Substitutions in a nanobody designed against a Physalacriaceae EF-hand protein

The target is an EF-hand domain-containing protein from Physalacriaceae, or possibly one domain of it.

Target sequence: MPARLLDEEGDITPEFEAALRVMFAKYASPSSNTLSRAQIQQYFLDTNGVPSPDSEIDEIMEFMDIDEDTGNLTFGGFMQIYQLQTENDEAETWKDLEKHGYNRDLQQN

Starting nanobody, numbered sequentially along the chain: DVQLVESGGGLVQPGGSLRLSCAASESFFDGYAAAWYRQGPGEQRELVAVIFSSGITMYADSVKGRFTISRDNAKNMVYLLMSNLRPEDTAVYYCNRGSKDPWGQGTQVTVSS

The two are predicted to dock like this:
Amino acid sequence: MPARLLDEEGDITPEFEAALRVMFAKYASPSSNTLSRAQIQQYFLDTNGVPSPDSEIDEIMEFMDIDEDTGNLTFGGFMQIYQLQTENDEAETWKDLEKHGYNRDLQQN
Amino acid sequence: DVQLVESGGGLVQPGGSLRLSCAASESFFDGYAAAWYRQGPGEQRELVAVIFSSGITMYADSVKGRFTISRDNAKNMVYLLMSNLRPEDTAVYYCNRGSKDPWGQGTQVTVSS
Repeated sequence: MPARLLDEEGDITPEFEAALRVMFAKYASPSSNTLSRAQIQQYFLDTNGVPSPDSEIDEIMEFMDIDEDTGNLTFGGFMQIYQLQTENDEAETWKDLEKHGYNRDLQQN
Repeated sequence: DVQLVESGGGLVQPGGSLRLSCAASESFFDGYAAAWYRQGPGEQRELVAVIFSSGITMYADSVKGRFTISRDNAKNMVYLLMSNLRPEDTAVYYCNRGSKDPWGQGTQVTVSS
């Protein structure tokens, strides 16, 4: 059976969180541990093969968890995106994970 | 220039339901997220629910499972279906596409026995 991404309460599982943290860390600024707008676009380009429209980045910056000092996306905000995507379409989340090297057991190879 | 008109509020018993409506002038929500906020007495306005331009929805933890946001693009309307209402849901409810001007007058929801 594939690893569980959300528990029965709809919360991100520890295994999924761990994978997301690795994916986030590939792009985040080491000093702030946040993603700038440009870093979010690079993440989407690498993950989806195309950049996201500016309006979708605007929505992320408006409604997800943002670091007040930098105005950048926190890891908490990154997890919010994936919780919402996974609730809506888990298959899309698995495609993202596979693009970043994760198998169905959430192990990197 | 943009007008936001909230409606559908009222007095309701605990456990009851209400459906709020939001009408915006012209294309205020086209291509944008739509959101509901609420403000209780002496409190700051807080986010309740969002429906993103993609159709994905997000809810505050306090209302998750009880409230449903939706939109009707043909009617230029945004809705909030509230069920299993609690006294702590008492507030003035506002719609917007973010936390900036303009704001409507809101619609009062009062949950009381």

All structures and binding outcomes here are computer predictions, not measurements.

The first trial evaluates Phe52→Glu/Arg97→Gly, and the prediction is strongly unfavorable. In the starting binder, Phe52 in CDR2 packs against target Glu59, Phe63 and Met64, while Arg97 in CDR3 only grazes Phe63. The variant cannot be placed reliably on the target. A carboxylate is probably ill suited to a greasy patch bordered by glutamate, although losing the arginine may also matter. The starting design is kept.

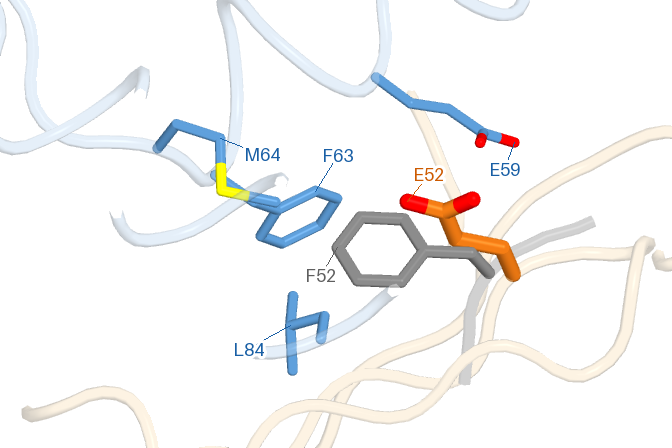
Phe52→Glu, laid onto the earlier pose, with target Glu59, Phe63, Met64 and Leu84 (old side chain gray, new one orange, target residues blue). Here and below, any dashes link polar atoms that lie close in one sampled model; the description keeps to bonds found in a majority of the models.

With Tyr32→Lys/Met58→Phe, the binder is predicted to bind much less tightly. Its Tyr32 in CDR1 barely reaches target Glu59, whereas Met58 in CDR2 lies against Phe63, Met64 and Leu84. No dependable pose emerges, and the pair is dropped. A rigid ring may fit this hydrophobic surface less well than flexible methionine does.

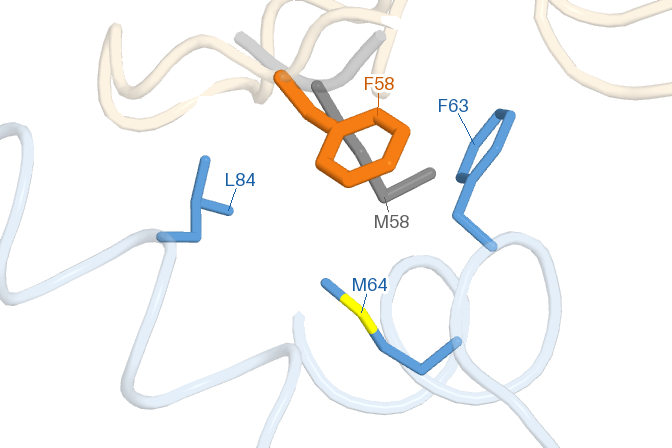
Met58→Phe with target Phe63, Met64 and Leu84.

Met58→Trp/Gly98→Leu greatly weakens the modelled interaction and is discarded. The binder's Met58 gives way to a still larger ring, and Gly98 in CDR3, which brushes target Glu62 and Phe63, acquires a branched side chain. The binding position becomes uncertain. Either addition could crowd the area around Phe63.

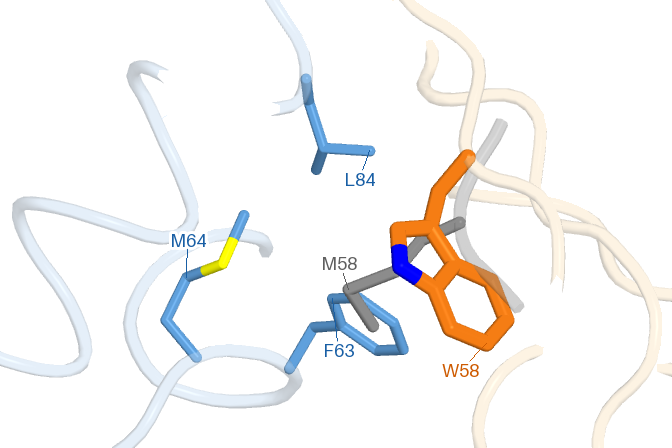
Met58→Trp with target Phe63, Met64 and Leu84.

For Tyr32→His/Thr57→Leu, the prediction is favorable, and the variant becomes the best design so far. Before and after, binder position 32 only skims target Glu59, and position 57 in CDR2 only skims Leu84. The binder's Ser99 in CDR3 actually loses its side-chain hydrogen bond to target Glu62, keeping the backbone one. The contacts do not explain the gain, and neither substitution can be credited alone.

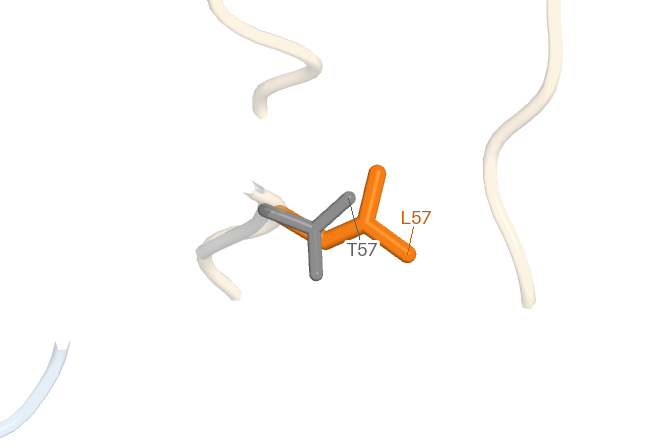
Thr57→Leu, with no target residue close enough to be drawn.

With Phe28→Tyr/Ser54→Phe added, the binder is expected to bind more tightly. Its position 28 in CDR1 makes no lasting target contact with either ring. In CDR2, Ser54 likewise makes none, but Phe54 packs against target Glu56 and Glu59. The ring plausibly covers the aliphatic stems of these helical glutamates, which makes it the likelier contributor, although it is not tested alone. This is now the best design so far, carrying His32 and Leu57 as well.

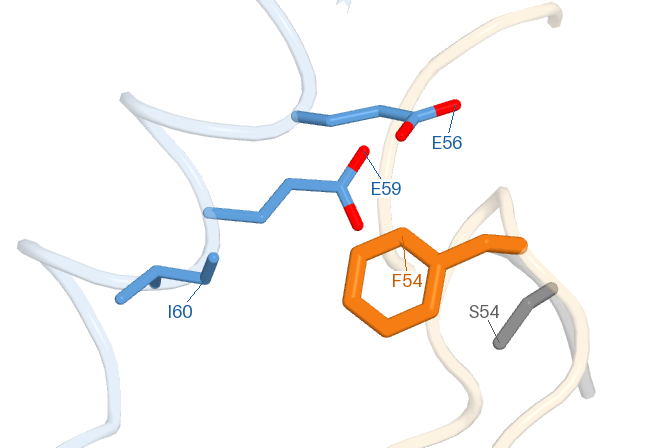
Ser54→Phe with target Glu56, Glu59 and Ile60.

Gly31→Ser/Ala33→Gly, both in CDR1, sharply weakens the predicted interaction and is not kept. The binder's Ala33 packs against target Glu59 and Phe63, but Gly33 retains only a faint contact with Glu59. Position 31 shifts its marginal contact from target Glu59 to Ser55. Removing the methyl group probably leaves a gap beside Phe63, and the return of the side-chain bond between binder Ser99 and target Glu62 does not compensate.

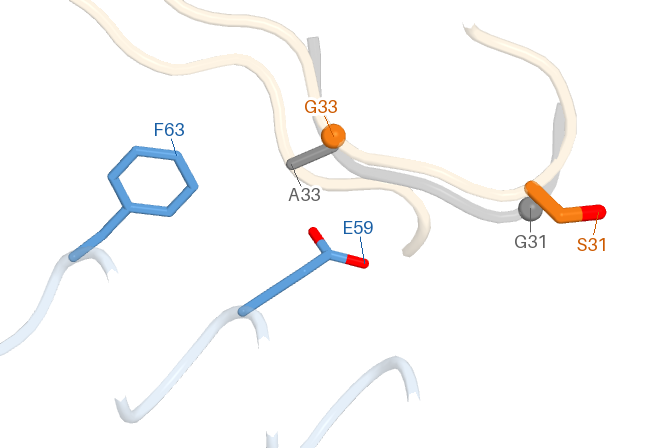
Gly31→Ser/Ala33→Gly with target Glu59 and Phe63.

The next trial evaluates Ala35→Val/Leu57→Thr, and the computed effect is unfavorable, so the pair is set aside. Binder position 35 in CDR1 rests against target Phe63 as either alanine or valine. Restored Thr57 lightly touches target Asn88 as well as Leu84, and binder Ser99 regains its side-chain bond to Glu62. No lost contact accounts for the decline. Valine may be too bulky here, or the reversal may undo part of an earlier gain.

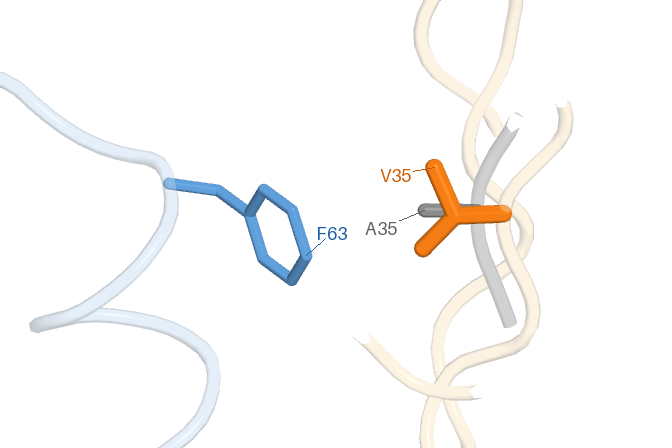
Ala35→Val with target Phe63.

With Ser53→Asp/Arg97→Lys, predicted binding is much weaker, and the best design so far stands. The binder's Ser53 in CDR2 hydrogen-bonds to target Glu59 through both backbone and side chain. Asp53 keeps only the backbone bond and brings a negative charge close to that glutamate. Lys97 grazes target Phe63 just as arginine does, so trading a hydroxyl donor for a repelling carboxylate is the more likely cause.

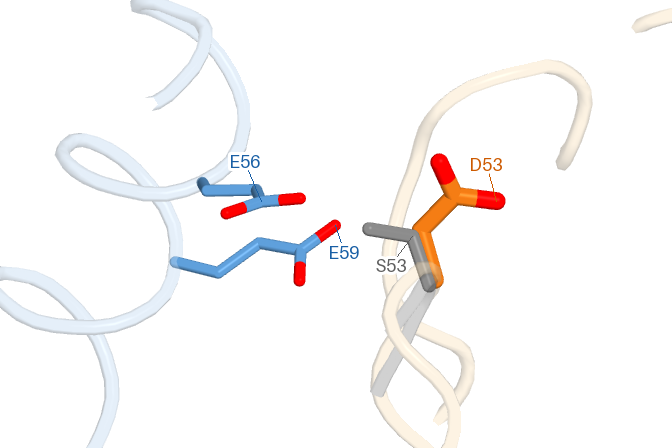
Ser53→Asp with target Glu56 and Glu59.

Ser53→Asn/Phe54→Lys substantially weakens the modelled interaction and is rejected. The binder's Asn53, though neutral, also keeps only the backbone bond to target Glu59. Lys54 packs against target Glu56 and forms a salt bridge with it, but lacks the phenylalanine's contact with Glu59. Binder Ser99 recovers its side-chain bond to Glu62. These polar gains apparently fail to make up for the looser hold on Glu59.

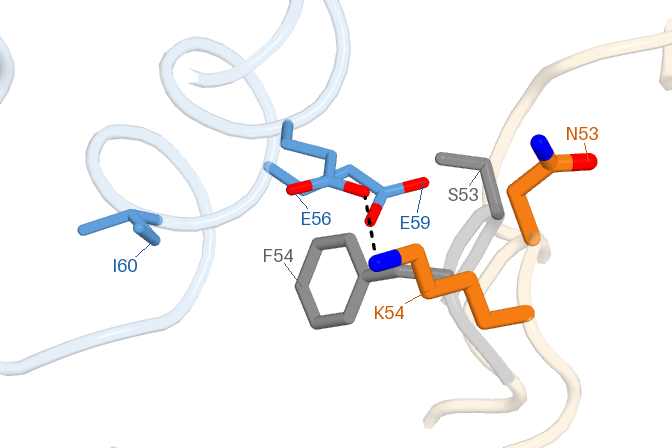
Ser53→Asn/Phe54→Lys with target Glu56, Glu59 and Ile60.

When Ser53→Lys/Met58→Lys is evaluated, the prediction is highly unfavorable. The binder gives up the serine that bonds to target Glu59 and the methionine that, in the best design so far, packs against Phe63 and Leu84. No reliable complex results, and the pair is dropped. Positive charge might seem to suit an acidic target, but lysine is probably too long at 53 and too polar at 58.

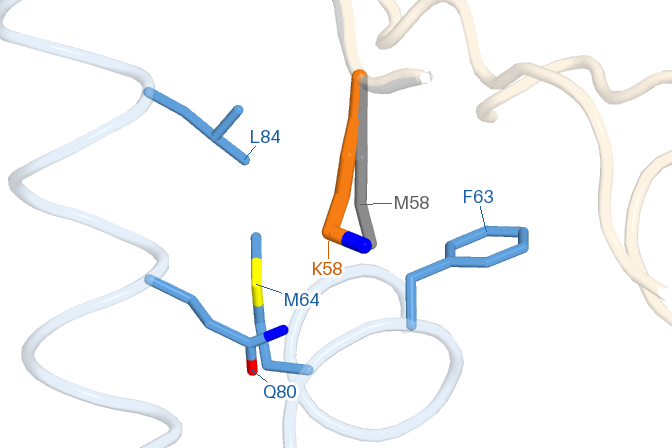
Met58→Lys, laid onto the earlier pose, with target Phe63, Met64, Gln80 and Leu84.

With Phe54→Asn/Leu57→Ile, the binder is expected to bind far less tightly, and neither change is retained. Its Asn54 has no persistent target contact, so the packing on Glu56 and Glu59 disappears. Ile57 just reaches target Leu84, as leucine does. Since only position 54 changes its contacts, the result supports a role for the ring.

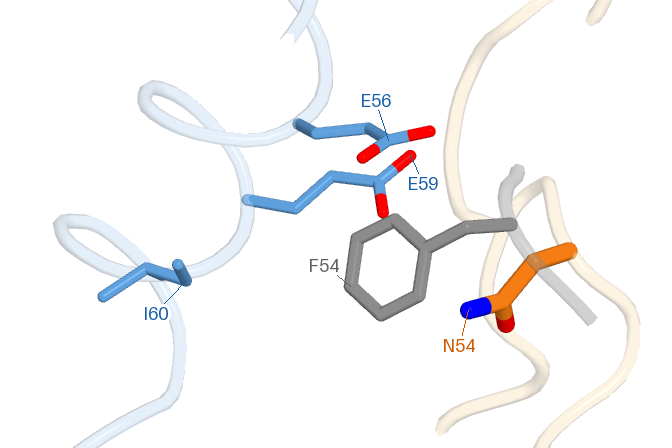
Phe54→Asn with target Glu56, Glu59 and Ile60.

Ile56→His/Met58→Trp, both in CDR2, greatly weakens the computed interaction and is not carried forward. The binder's Ile56 packs against target Leu84 and Gln85, and His56 keeps both while adding Asn88. Trp58 stays on Leu84 but loses the methionine's contact with Phe63. Elsewhere, binder Phe52 reaches target Leu84, and binder Lys64 forms a salt bridge with target Glu87. Packing on Phe63 may matter more than these additions, although the histidine could carry its own cost.

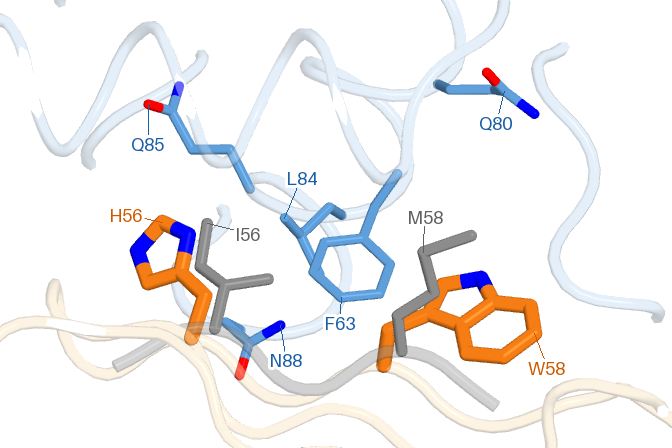
Ile56→His/Met58→Trp with target Phe63, Gln80, Leu84, Gln85 and Asn88.

For Ser53→Arg/Gly55→Leu, the predicted effect is strongly unfavorable, and the pair is discarded. The binder's Ser53 hydroxyl, a partner of target Glu59, is replaced, as is Gly55 in CDR2, which has no stable target contact. The variant finds no convincing pose. Arginine may be unable to reproduce serine's short-range bond, and the loop may also need glycine's backbone freedom.

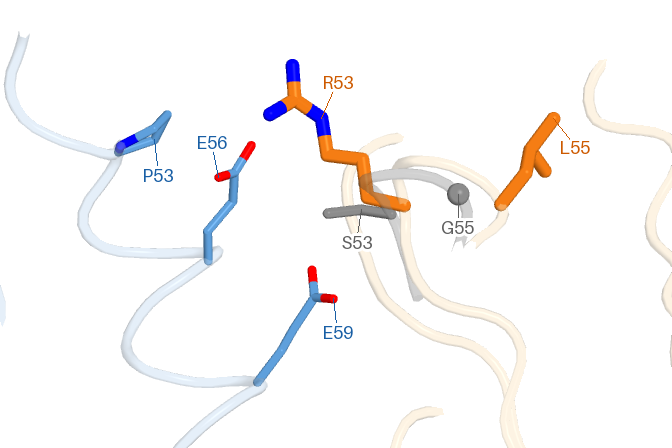
Ser53→Arg/Gly55→Leu, laid onto the earlier pose, with target Pro53, Glu56 and Glu59.

With Phe54→Ser/Leu57→Ala, modelled binding is far weaker, so the best design so far is unchanged. The binder loses the ring that covers target Glu56 and Glu59, and shortens a side chain that barely meets Leu84. Its placement becomes unreliable. Ser54 is compatible with a bound pose in the starting design, so its return is unlikely to be the whole explanation. Ala57 or the combination may contribute.

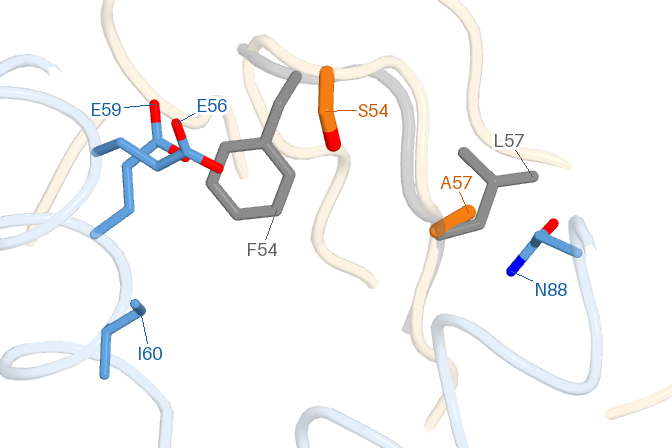
Phe54→Ser/Leu57→Ala with target Glu56, Glu59, Ile60 and Asn88.

Ala35→Thr/Leu57→Met markedly weakens the predicted interaction and is dropped. The binder's Thr35 still packs against target Phe63, and Met57 brushes Asn88 in addition to Leu84. Binder Ser99, however, loses its backbone bond to target Glu62. Threonine branches close to the backbone, like valine, and may disturb the fit around Phe63, though its effect cannot be separated from that of Met57.

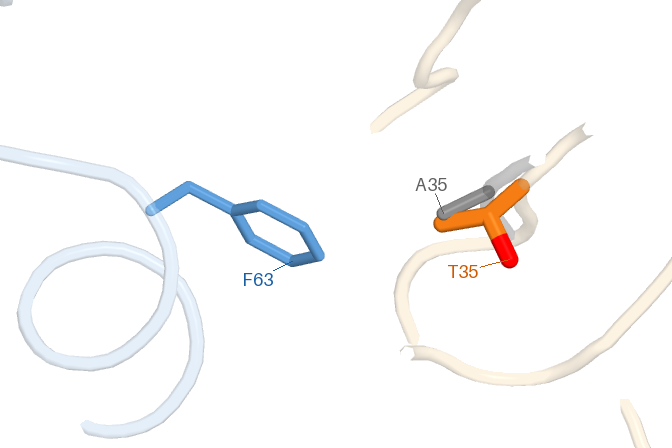
Ala35→Thr with target Phe63.

Gly31→Lys/Ala33→Phe is evaluated next, and the prediction is unfavorable, so it is not kept. The binder's Lys31 only grazes target Glu59, as glycine does. Phe33 retains alanine's packing on Glu59 and Phe63, extends to Glu62 and adds a backbone bond to Glu59. Binder Leu57 gains a backbone bond to target Asn88, and binder Lys64 a salt bridge to Glu87. However, the binder's Ala35, Phe52 and Ile56 lose their packing on target Phe63, Met64 and Leu84, respectively. The large ring seems to shift the binder at the expense of its hydrophobic contacts.

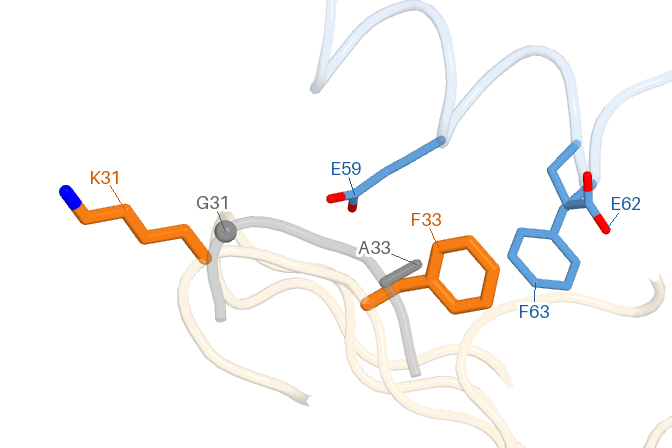
Gly31→Lys/Ala33→Phe with target Glu59, Glu62 and Phe63.

With Phe52→Leu/Ile56→Met, the binder is predicted to bind much less tightly, and the pair is rejected. Both positions stay hydrophobic, yet no trustworthy pose remains. The binder's Phe52 spans target Glu59, Phe63 and Met64, while Ile56 covers Leu84 and Gln85. Side-chain shape therefore seems to matter at one or both sites.

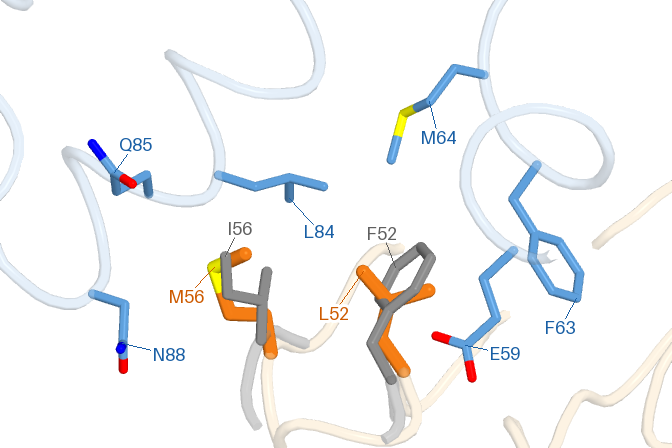
Phe52→Leu/Ile56→Met with target Glu59, Phe63, Met64, Leu84, Gln85 and Asn88.

Phe52→Leu/Gly98→Arg also greatly weakens the modelled interaction and is discarded. The binder's Gly98 lies at the edge of target Glu62 and Phe63, where arginine might pair with the acid, but the complex cannot be modelled with confidence. Leucine at 52 again accompanies this outcome, suggesting that it cannot replace the flat ring. Bulk at 98 may be a separate problem.

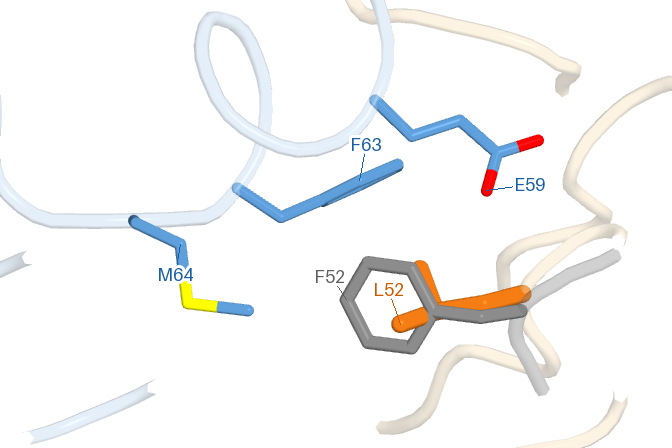
Phe52→Leu with target Glu59, Phe63 and Met64.

The best design overall comes from the fifth trial and carries Phe28→Tyr/Tyr32→His/Ser54→Phe/Thr57→Leu. It is predicted to bind far better than the starting design, with a confidently modelled interface.

Final sequence: DVQLVESGGGLVQPGGSLRLSCAASESYFDGHAAAWYRQGPGEQRELVAVIFSFGILMYADSVKGRFTISRDNAKNMVYLLMSNLRPEDTAVYYCNRGSKDPWGQGTQVTVSS

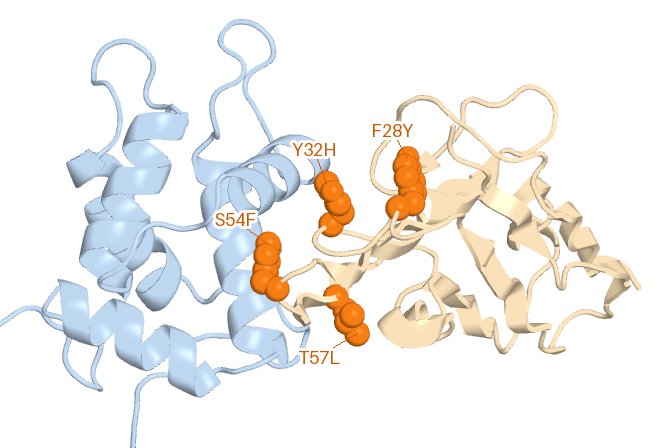
The final complex, with the target pale blue, the binder pale orange and the side chains that differ from the start as orange spheres.

The predictions favor a close hydrophobic fit around target Phe63, supplied by the binder's Ala33, Ala35, framework Leu47, Val50, Phe52 and Met58. They favor alanine at 33 and 35, an aromatic ring at 52 and a flexible nonpolar chain at 58, with Ile56 covering target Leu84 and Gln85. Along the target's acidic helix, they favor a small hydroxyl at binder position 53 to bond with Glu59, a ring at 54 lying over Glu56 and Glu59, and a backbone bond from binder Ser99 to Glu62. Leu57 is also present in the better designs, for reasons its contacts do not reveal.

Because every trial changes two residues, these preferences are inferences. The predictions disfavor designs with glycine or a ring at 33, branching at 35, a nonaromatic residue at 52, a larger or charged residue at 53, a polar residue at 54, a ring or charge at 58, or bulk at 98. Although the site is acidic, they do not reward added salt bridges when packing or the bond from binder Ser53 is lost.